# Fitting a helical minibinder to a Parvularcula response regulator

A binder that covers nonpolar side chains ringed by polar ones must bury the first without stranding the second away from water. That was the problem at this site on a two-component SAPR family response regulator from Parvularcula, whose sequence here may represent a single domain.

Target sequence: MTEGQARRVANDLELTGNADTTLRGKRVLVAEDNVILSMHLSMMLEEAGATVMGPYPFVDEALGALAQESPDLAVLDYELATGNSRPIAKRLTDLSVPFAFFTSHDACDLEPWSTDAPVVCKPNTDETLIVTMTGLLGHDA

Starting minibinder, 77 residues: DEEEEESEDDRERRREMRRFVKRIAKIVKFYLRMKKEAGDDDVDLEEVIENAREAFRSEFGEEGDPAVDDLKDLLKQ

Folding the sequences together gives this model.
């Protein structure tokens, strides 16, 4: 490891105090159809140490991915390009994969499918999404 | 008796919005560079800006509406 690489690693560890790495080694499925938001979500999750499955803008792509591999967690918007994310949520439930909805402020009060999944309301202040996802893992730790 | 009502919460929200605008600007610049390097010079900038507008609204509601102007200013650099 070069000195520059060592300093980046140390820098990342110090940034853990402001952003965490509690998702290190976890695979997280992302279902989001806005290309800019999906890149933002992916970067935020990767900064927390996760590997992203997707992002998937279409329901059928997300379901296809779940047929091949099971993630450790998932983050879903309510609406995607070809329909809502309910079929994905049902598949994740059948797979016993914990997930959260990450949705706009206007959708925050909806419970369209009566799931036990937490709903993270935007704006995402104080890294609320990452804290919520970490909490989903901590139930079994 | 009247101090400007500038709570710490209000200052923190403005800082968070500015950080988010800067983050989205970096994402847009990276996306456009990636498309240019792939030889895809026909990228519709108006569509990219609209996706960013939707991201600002999704994150902050109506408070995000002015962020598009800030984004455009950052992209002119």
């Amino acid at each position: 490891m070069t000195e520059g690489q060592a300093r980046r690693v140390a820098n990342d560890l110090e940034l853990t105090g402001n952003a965490d790495t509690t998702l290190r080694g976890k695979r997280v499925l992302v279902a989001e159809d806005n290309v800019i938001l999906s890149m933002h979500l992916s970067m935020m999750l990767e900064e927390a140490g996760a590997t992203v499955m997707g992002p998937y803008p279409f329901v059928d792509e997300a379901l296809g991915a779940l047929a091949q591999e099971s993630p450790d967690l998932a983050v879903l918007d309510y609406e995607l390009a070809t329909g809502n994310s309910r079929p994905i949520a049902k598949r994740l439930t059948d797979l016993s994969v914990p997930f959260a909805f990450f949705t706009s402020h206007d959708a925050c009060d909806l419970e369209p499918w009566s799931t036990d999944a937490p709903v993270v309301c935007k704006p995402n202040t104080d890294e609320t999404l990452i804290v919520t996802m970490t909490g989903l893992l901590g139930h079994d730790a | 008796d009247e101090e400007e009502e500038e709570s710490e919460d209000d200052r923190e929200r403005r800082r968070e919005m500015r950080r988010f605008v800067k983050r989205i600007a970096k994402i847009v610049k990276f996306y456009l560079r990636m498309k240019k390097e792939a030889g895809d010079d026909d990228v519709d900038l108006e569509e990219v800006i609209e996706n960013a507008r939707e991201a600002f609204r999704s994150e902050f509601g109506e408070e995000g509406d002015p962020a598009v102007d800030d984004l455009k200013d950052l992209l002119k650099q």

Every structure and binding outcome described here was computed, with no experimental measurement behind it.

At the start, the binder's first helix laid F20, I24, I27, F30 and Y31 across target V35, I36, M39, H40 and M43, while its R23 formed a salt bridge with target E47. The second helix reached target N34, L37 and the loop from K122 to N124. A script chose the swaps, and each variant was compared with the working design, the best one up to that point.

## A52L

With A52L, the modelled interface deteriorated sharply. The alanine, in the second helix, had only grazed target I36, whereas leucine packed against I36 and L37. However, neighbouring binder N51 lost hydrogen bonds to target N34 and V35, suggesting that the added bulk disturbed the local fit.

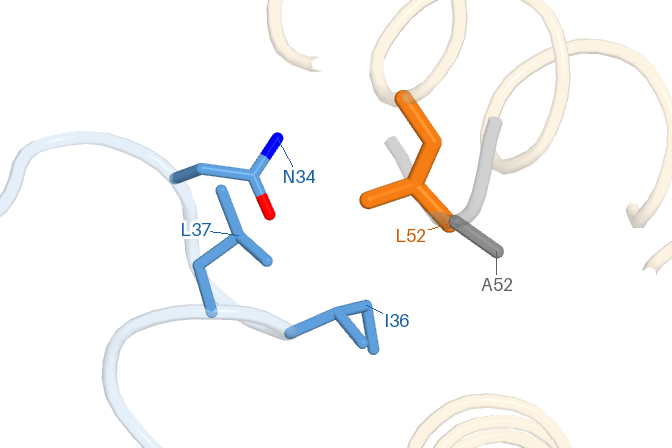
A52L beside target N34, I36 and L37, with the old side chain gray, the new one orange and target residues blue. Dashes in these pictures mark polar contacts in a single prediction; only those that persist from model to model count as bonds in the text.

## A52I

A52I also underperformed badly in silico. Isoleucine pressed on target I36, but hydrogen bonds from binder R23 to target H40 and from binder E54 to target N34 disappeared. A larger side chain again seemed to gain contact at other residues' expense.

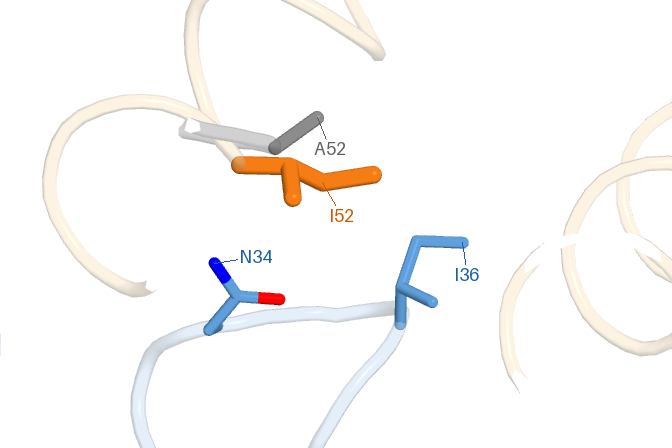
A52I with target N34 and I36.

## V48L

V48L was predicted to be harmless but no improvement, and was not kept. Leucine turned a marginal second-helix contact with target I36 into real packing. The pose shifted, though, and binder E59 lost its hydrogen bond to target N124 and approached the like-charged D126, perhaps cancelling the gain.

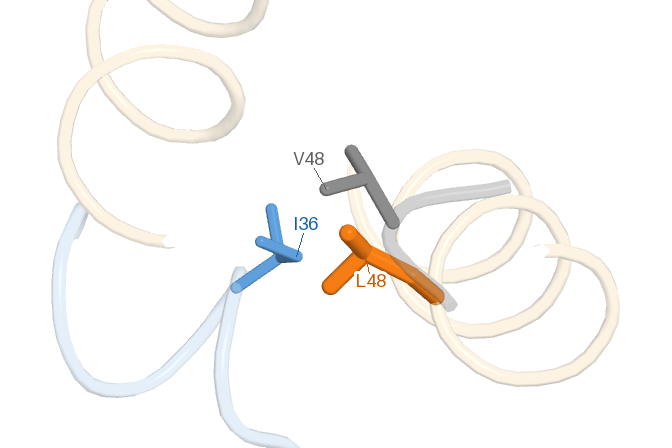
V48L next to target I36.

## R13I, Y31L and E59D

Together, R13I, Y31L and E59D were predicted to be very harmful. In the first helix, I13 lost arginine's faint contact with target P123, while L31 still covered target V35 and M39. In the second, the shorter D59 kept target K122 but let go of P123 and N124. No single swap could be blamed.

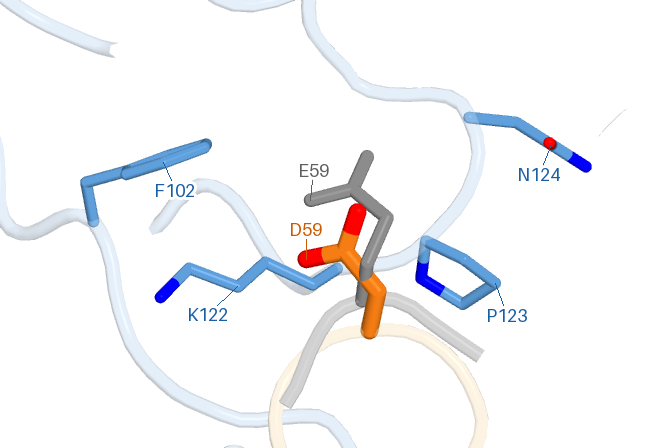
E59D with target F102, K122, P123 and N124.

## A52Y

A52Y underperformed by a wide margin in silico. Replacing the small side chain near target I36 with a ring left no reliable pose. Since leucine and isoleucine had also fared poorly, this position probably had little room to spare.

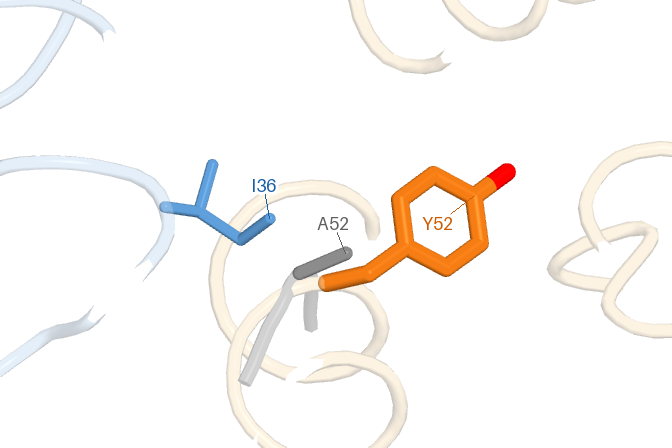
A52Y near target I36.

## E59W

The modelled interface deteriorated with E59W. Glutamate had lain along target K122 and P123 and hydrogen-bonded to the N124 backbone. Tryptophan retained K122 and reached target L37, H40, F102 and T125, while binder N51 lost its bond to the target V35 backbone. The ring found nonpolar partners, but may have been too bulky to settle among them.

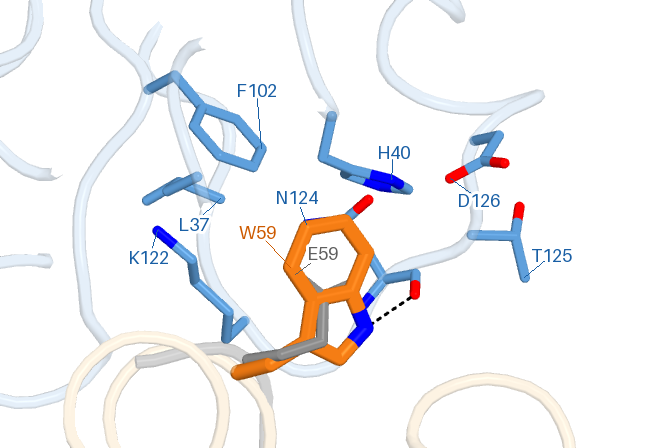
E59W among target L37, H40, F102, K122, N124, T125 and D126.

## S58Y

S58Y came out about level in silico, leaving the working design unchanged. Serine's hydrogen bond from the second helix to target K122 gave way to tyrosine packing on L37, F102, T103 and S104 and hydrogen-bonding to D77. Binder E59 and F60 both left target P123, which may have offset these gains.

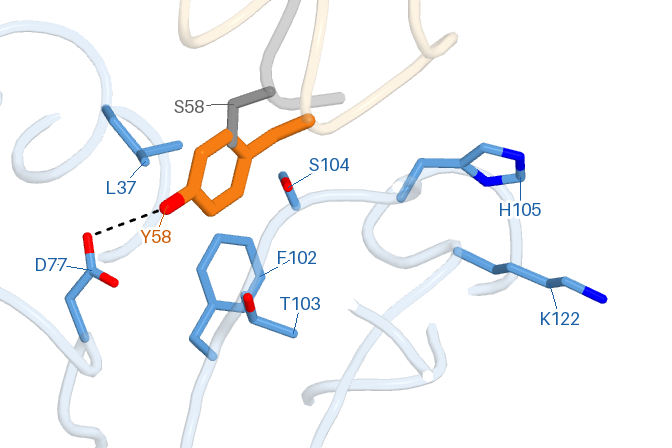
S58Y with target L37, D77, F102, T103, S104, H105 and K122.

## V48I, E59R and F60Y

Combining V48I, E59R and F60Y made the modelled interface deteriorate severely. The original residues had touched target I36 and the K122 to N124 loop, but the variant had no dependable pose. Arginine near target K122 could have been repelled, though its effect was not isolated.

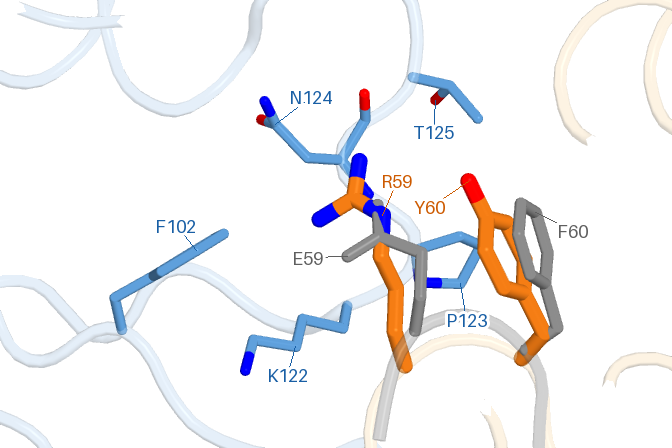
E59R and F60Y, laid onto the earlier design's pose, with target F102, K122, P123, N124 and T125.

## E16T, E54Q and S58K

E16T, E54Q and S58K were jointly predicted to be neutral and were not adopted. Binder position 16 had no stable target contact either way. K58 traded serine's bond to target K122 for salt bridges with E32, D33 and D77, but Q54 lost glutamate's hydrogen bond to target N34. Exposed salt bridges often yield little, because both partners must give up water.

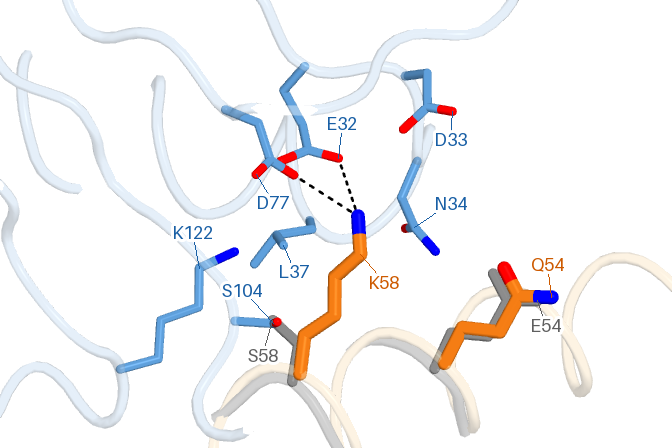
S58K and E54Q with target E32, D33, N34, L37, D77, S104 and K122.

## I24F

I24F was predicted to be strongly harmful. Isoleucine had rested on target I36 from the first helix, and phenylalanine gave no trustworthy pose. Both are hydrophobic, so the ring's size or shape was the likelier problem.

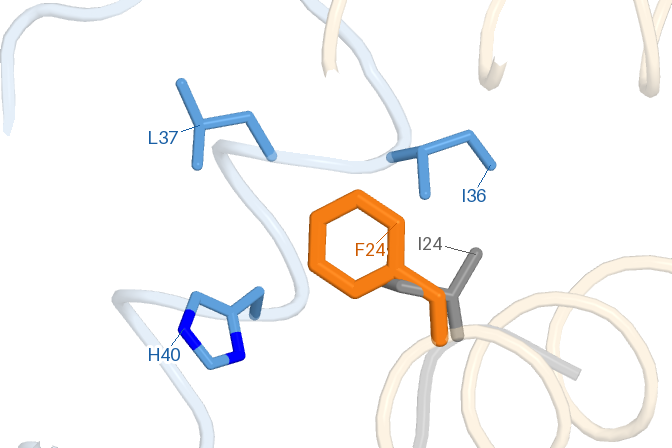
I24F near target I36, L37 and H40.

## F20K

F20K underperformed heavily in silico. The first-helix phenylalanine had packed against target H40, and with lysine the binder could not be placed reliably. A flexible, charged chain was presumably a poor substitute for a flat face against histidine.

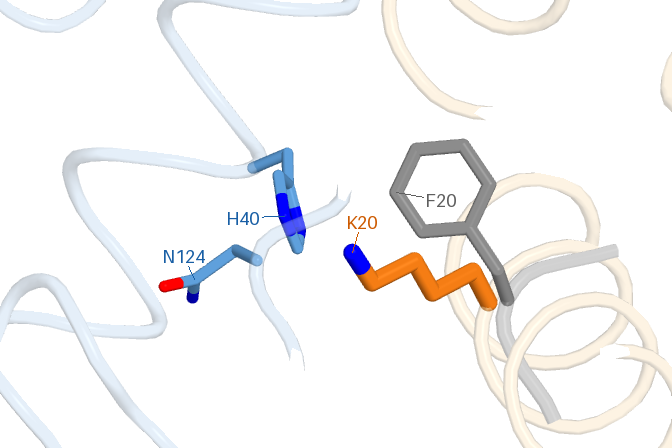
F20K, laid onto the earlier design's pose, with target H40 and N124.

## A55M

Under A55M, the modelled interface deteriorated greatly. Alanine had sat directly against target L37, and methionine left the pose uncertain. Its long side chain may not have fitted where the second helix ran so close to the target.

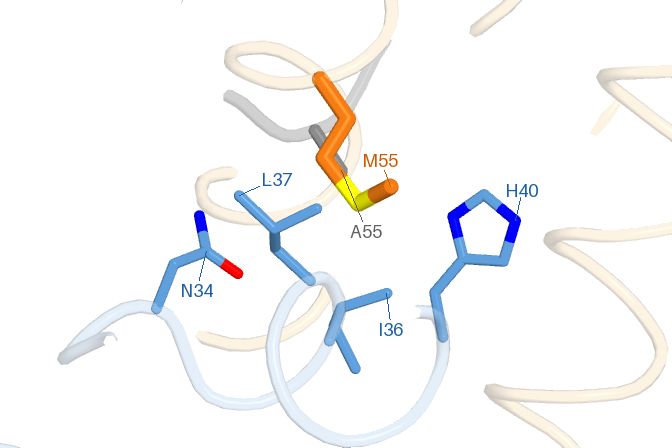
A55M with target N34, I36, L37 and H40.

## N51L

N51L outperformed the starting sequence in silico and became the working design. Leucine kept the backbone hydrogen bond and packing with target N34, but gave up asparagine's other bonds to N34 and V35 and its contact with I36. These losses did not explain the gain. Possibly leucine's greater helix propensity helped, or it was cheaper to bury than an amide.

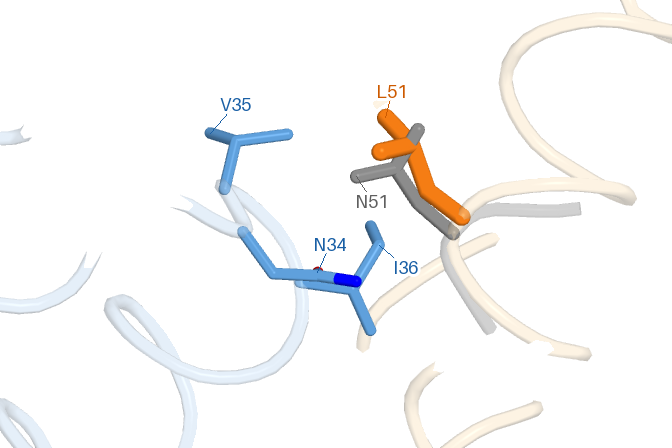
N51L beside target N34, V35 and I36.

## A55V

Added to that design, A55V was predicted to be very harmful. The pose shifted, and valine held no stable target contact where alanine had touched L37. Binder S58 also lost hydrogen bonds to target H105 and K122. In this setting, the branched side chain apparently could not be accommodated.

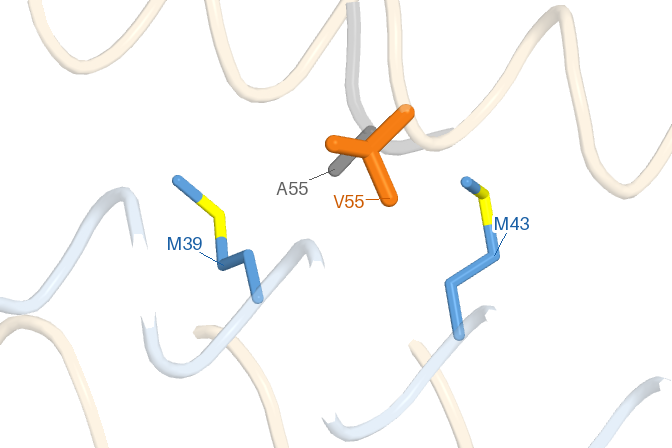
A55V, with the old binder laid onto the new pose and target M39 and M43 drawn.

## E59F

The modelled interface improved with E59F, which was carried forward alongside N51L. As the pose shifted, phenylalanine left glutamate's partners, target K122, P123 and N124, and packed against L37, H40, F102, T125 and D126. This partly nonpolar pocket plausibly suited a ring better than a carboxylate. Tryptophan had reached much the same place, so size may have mattered, although that variant also lacked N51L.

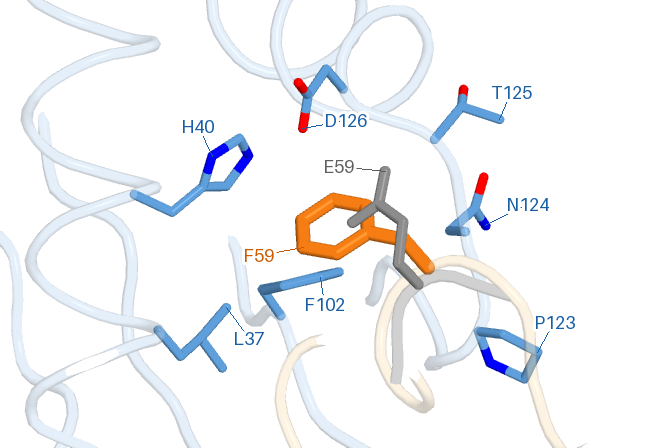
E59F, with the old binder laid onto the new pose, among target L37, H40, F102, P123, N124, T125 and D126.

## E16R, A55V and S58A

E16R, A55V and S58A together outperformed the working design in silico, and all were kept. R16, like the glutamate before it, made no lasting target contact. A58 lost serine's packing on target L37 but retained K122 and a backbone hydrogen bond with N124. V55 now packed on both I36 and L37 of the target. The pose adopted with F59, or the smaller residue at 58, may have made room for valine, but credit could not be assigned to any one swap.

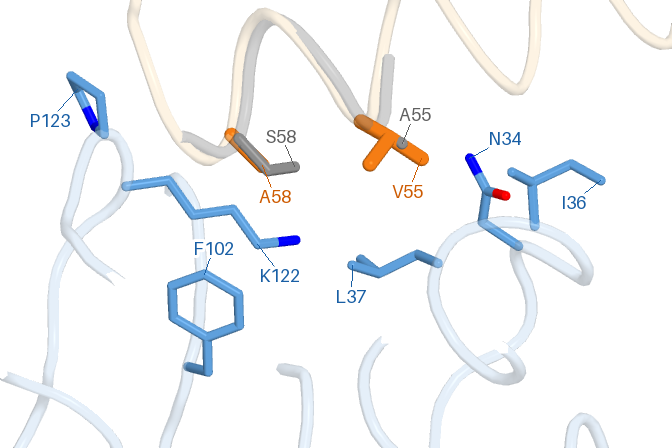
S58A and A55V with target N34, I36, L37, F102, K122 and P123.

## F59T

F59T made the modelled interface deteriorate drastically, leaving no credible pose. Threonine was probably too small and polar to replace the ring between target L37, H40 and F102.

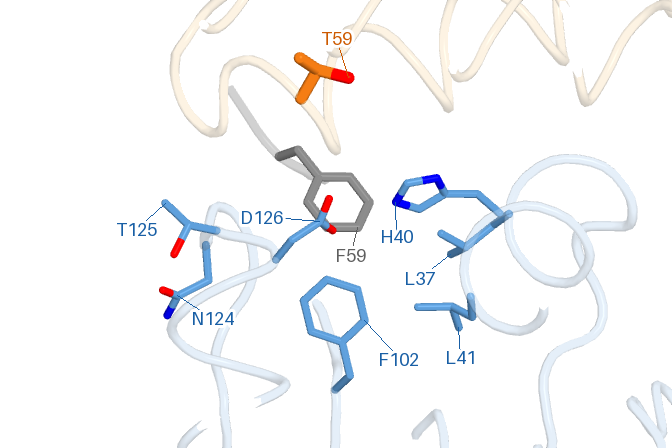
F59T, laid onto the earlier design's pose, with target L37, H40, L41, F102, N124, T125 and D126.

## What this target wants from a binder

The best design carried E16R, N51L, A55V, S58A and E59F. It far outperformed the start in silico, and its interface was predicted with confidence.

Final sequence: DEEEEESEDDRERRRRMRRFVKRIAKIVKFYLRMKKEAGDDDVDLEEVIELAREVFRAFFGEEGDPAVDDLKDLLKQ

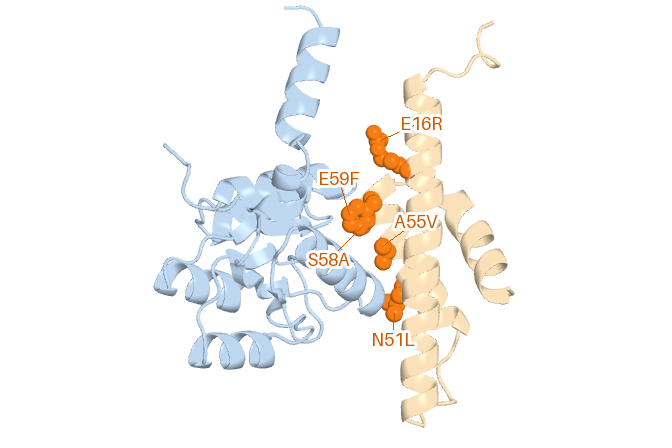
The whole final complex, with the target pale blue, the binder pale orange and side chains that differ from the start as orange spheres.

The predictions favored a first helix that covered target V35, I36, M39, H40 and M43 with nonpolar surface from binder I27, V28, F30 and Y31. Binder F20 supplied a ring against target H40, and binder R23 a positive charge for target E47. Several of these positions were never varied, so their roles rested on modelled contacts alone.

On the second helix, the predictions favored leucine at 51 against target N34, with binder E54 hydrogen-bonding to the same residue, and phenylalanine at 59 in the pocket of target L37, H40 and F102. Binder position 55 suited a compact nonpolar residue, with valine accepted only alongside other swaps. Position 58 tolerated varied chemistry.

The predictions argued against enlarging binder A52, or placing phenylalanine at 24, lysine at 20, methionine at 55, or tryptophan or threonine at 59. Extra contacts alone were a poor guide, and the favored side chains were those that appeared to fit the space their neighbours left.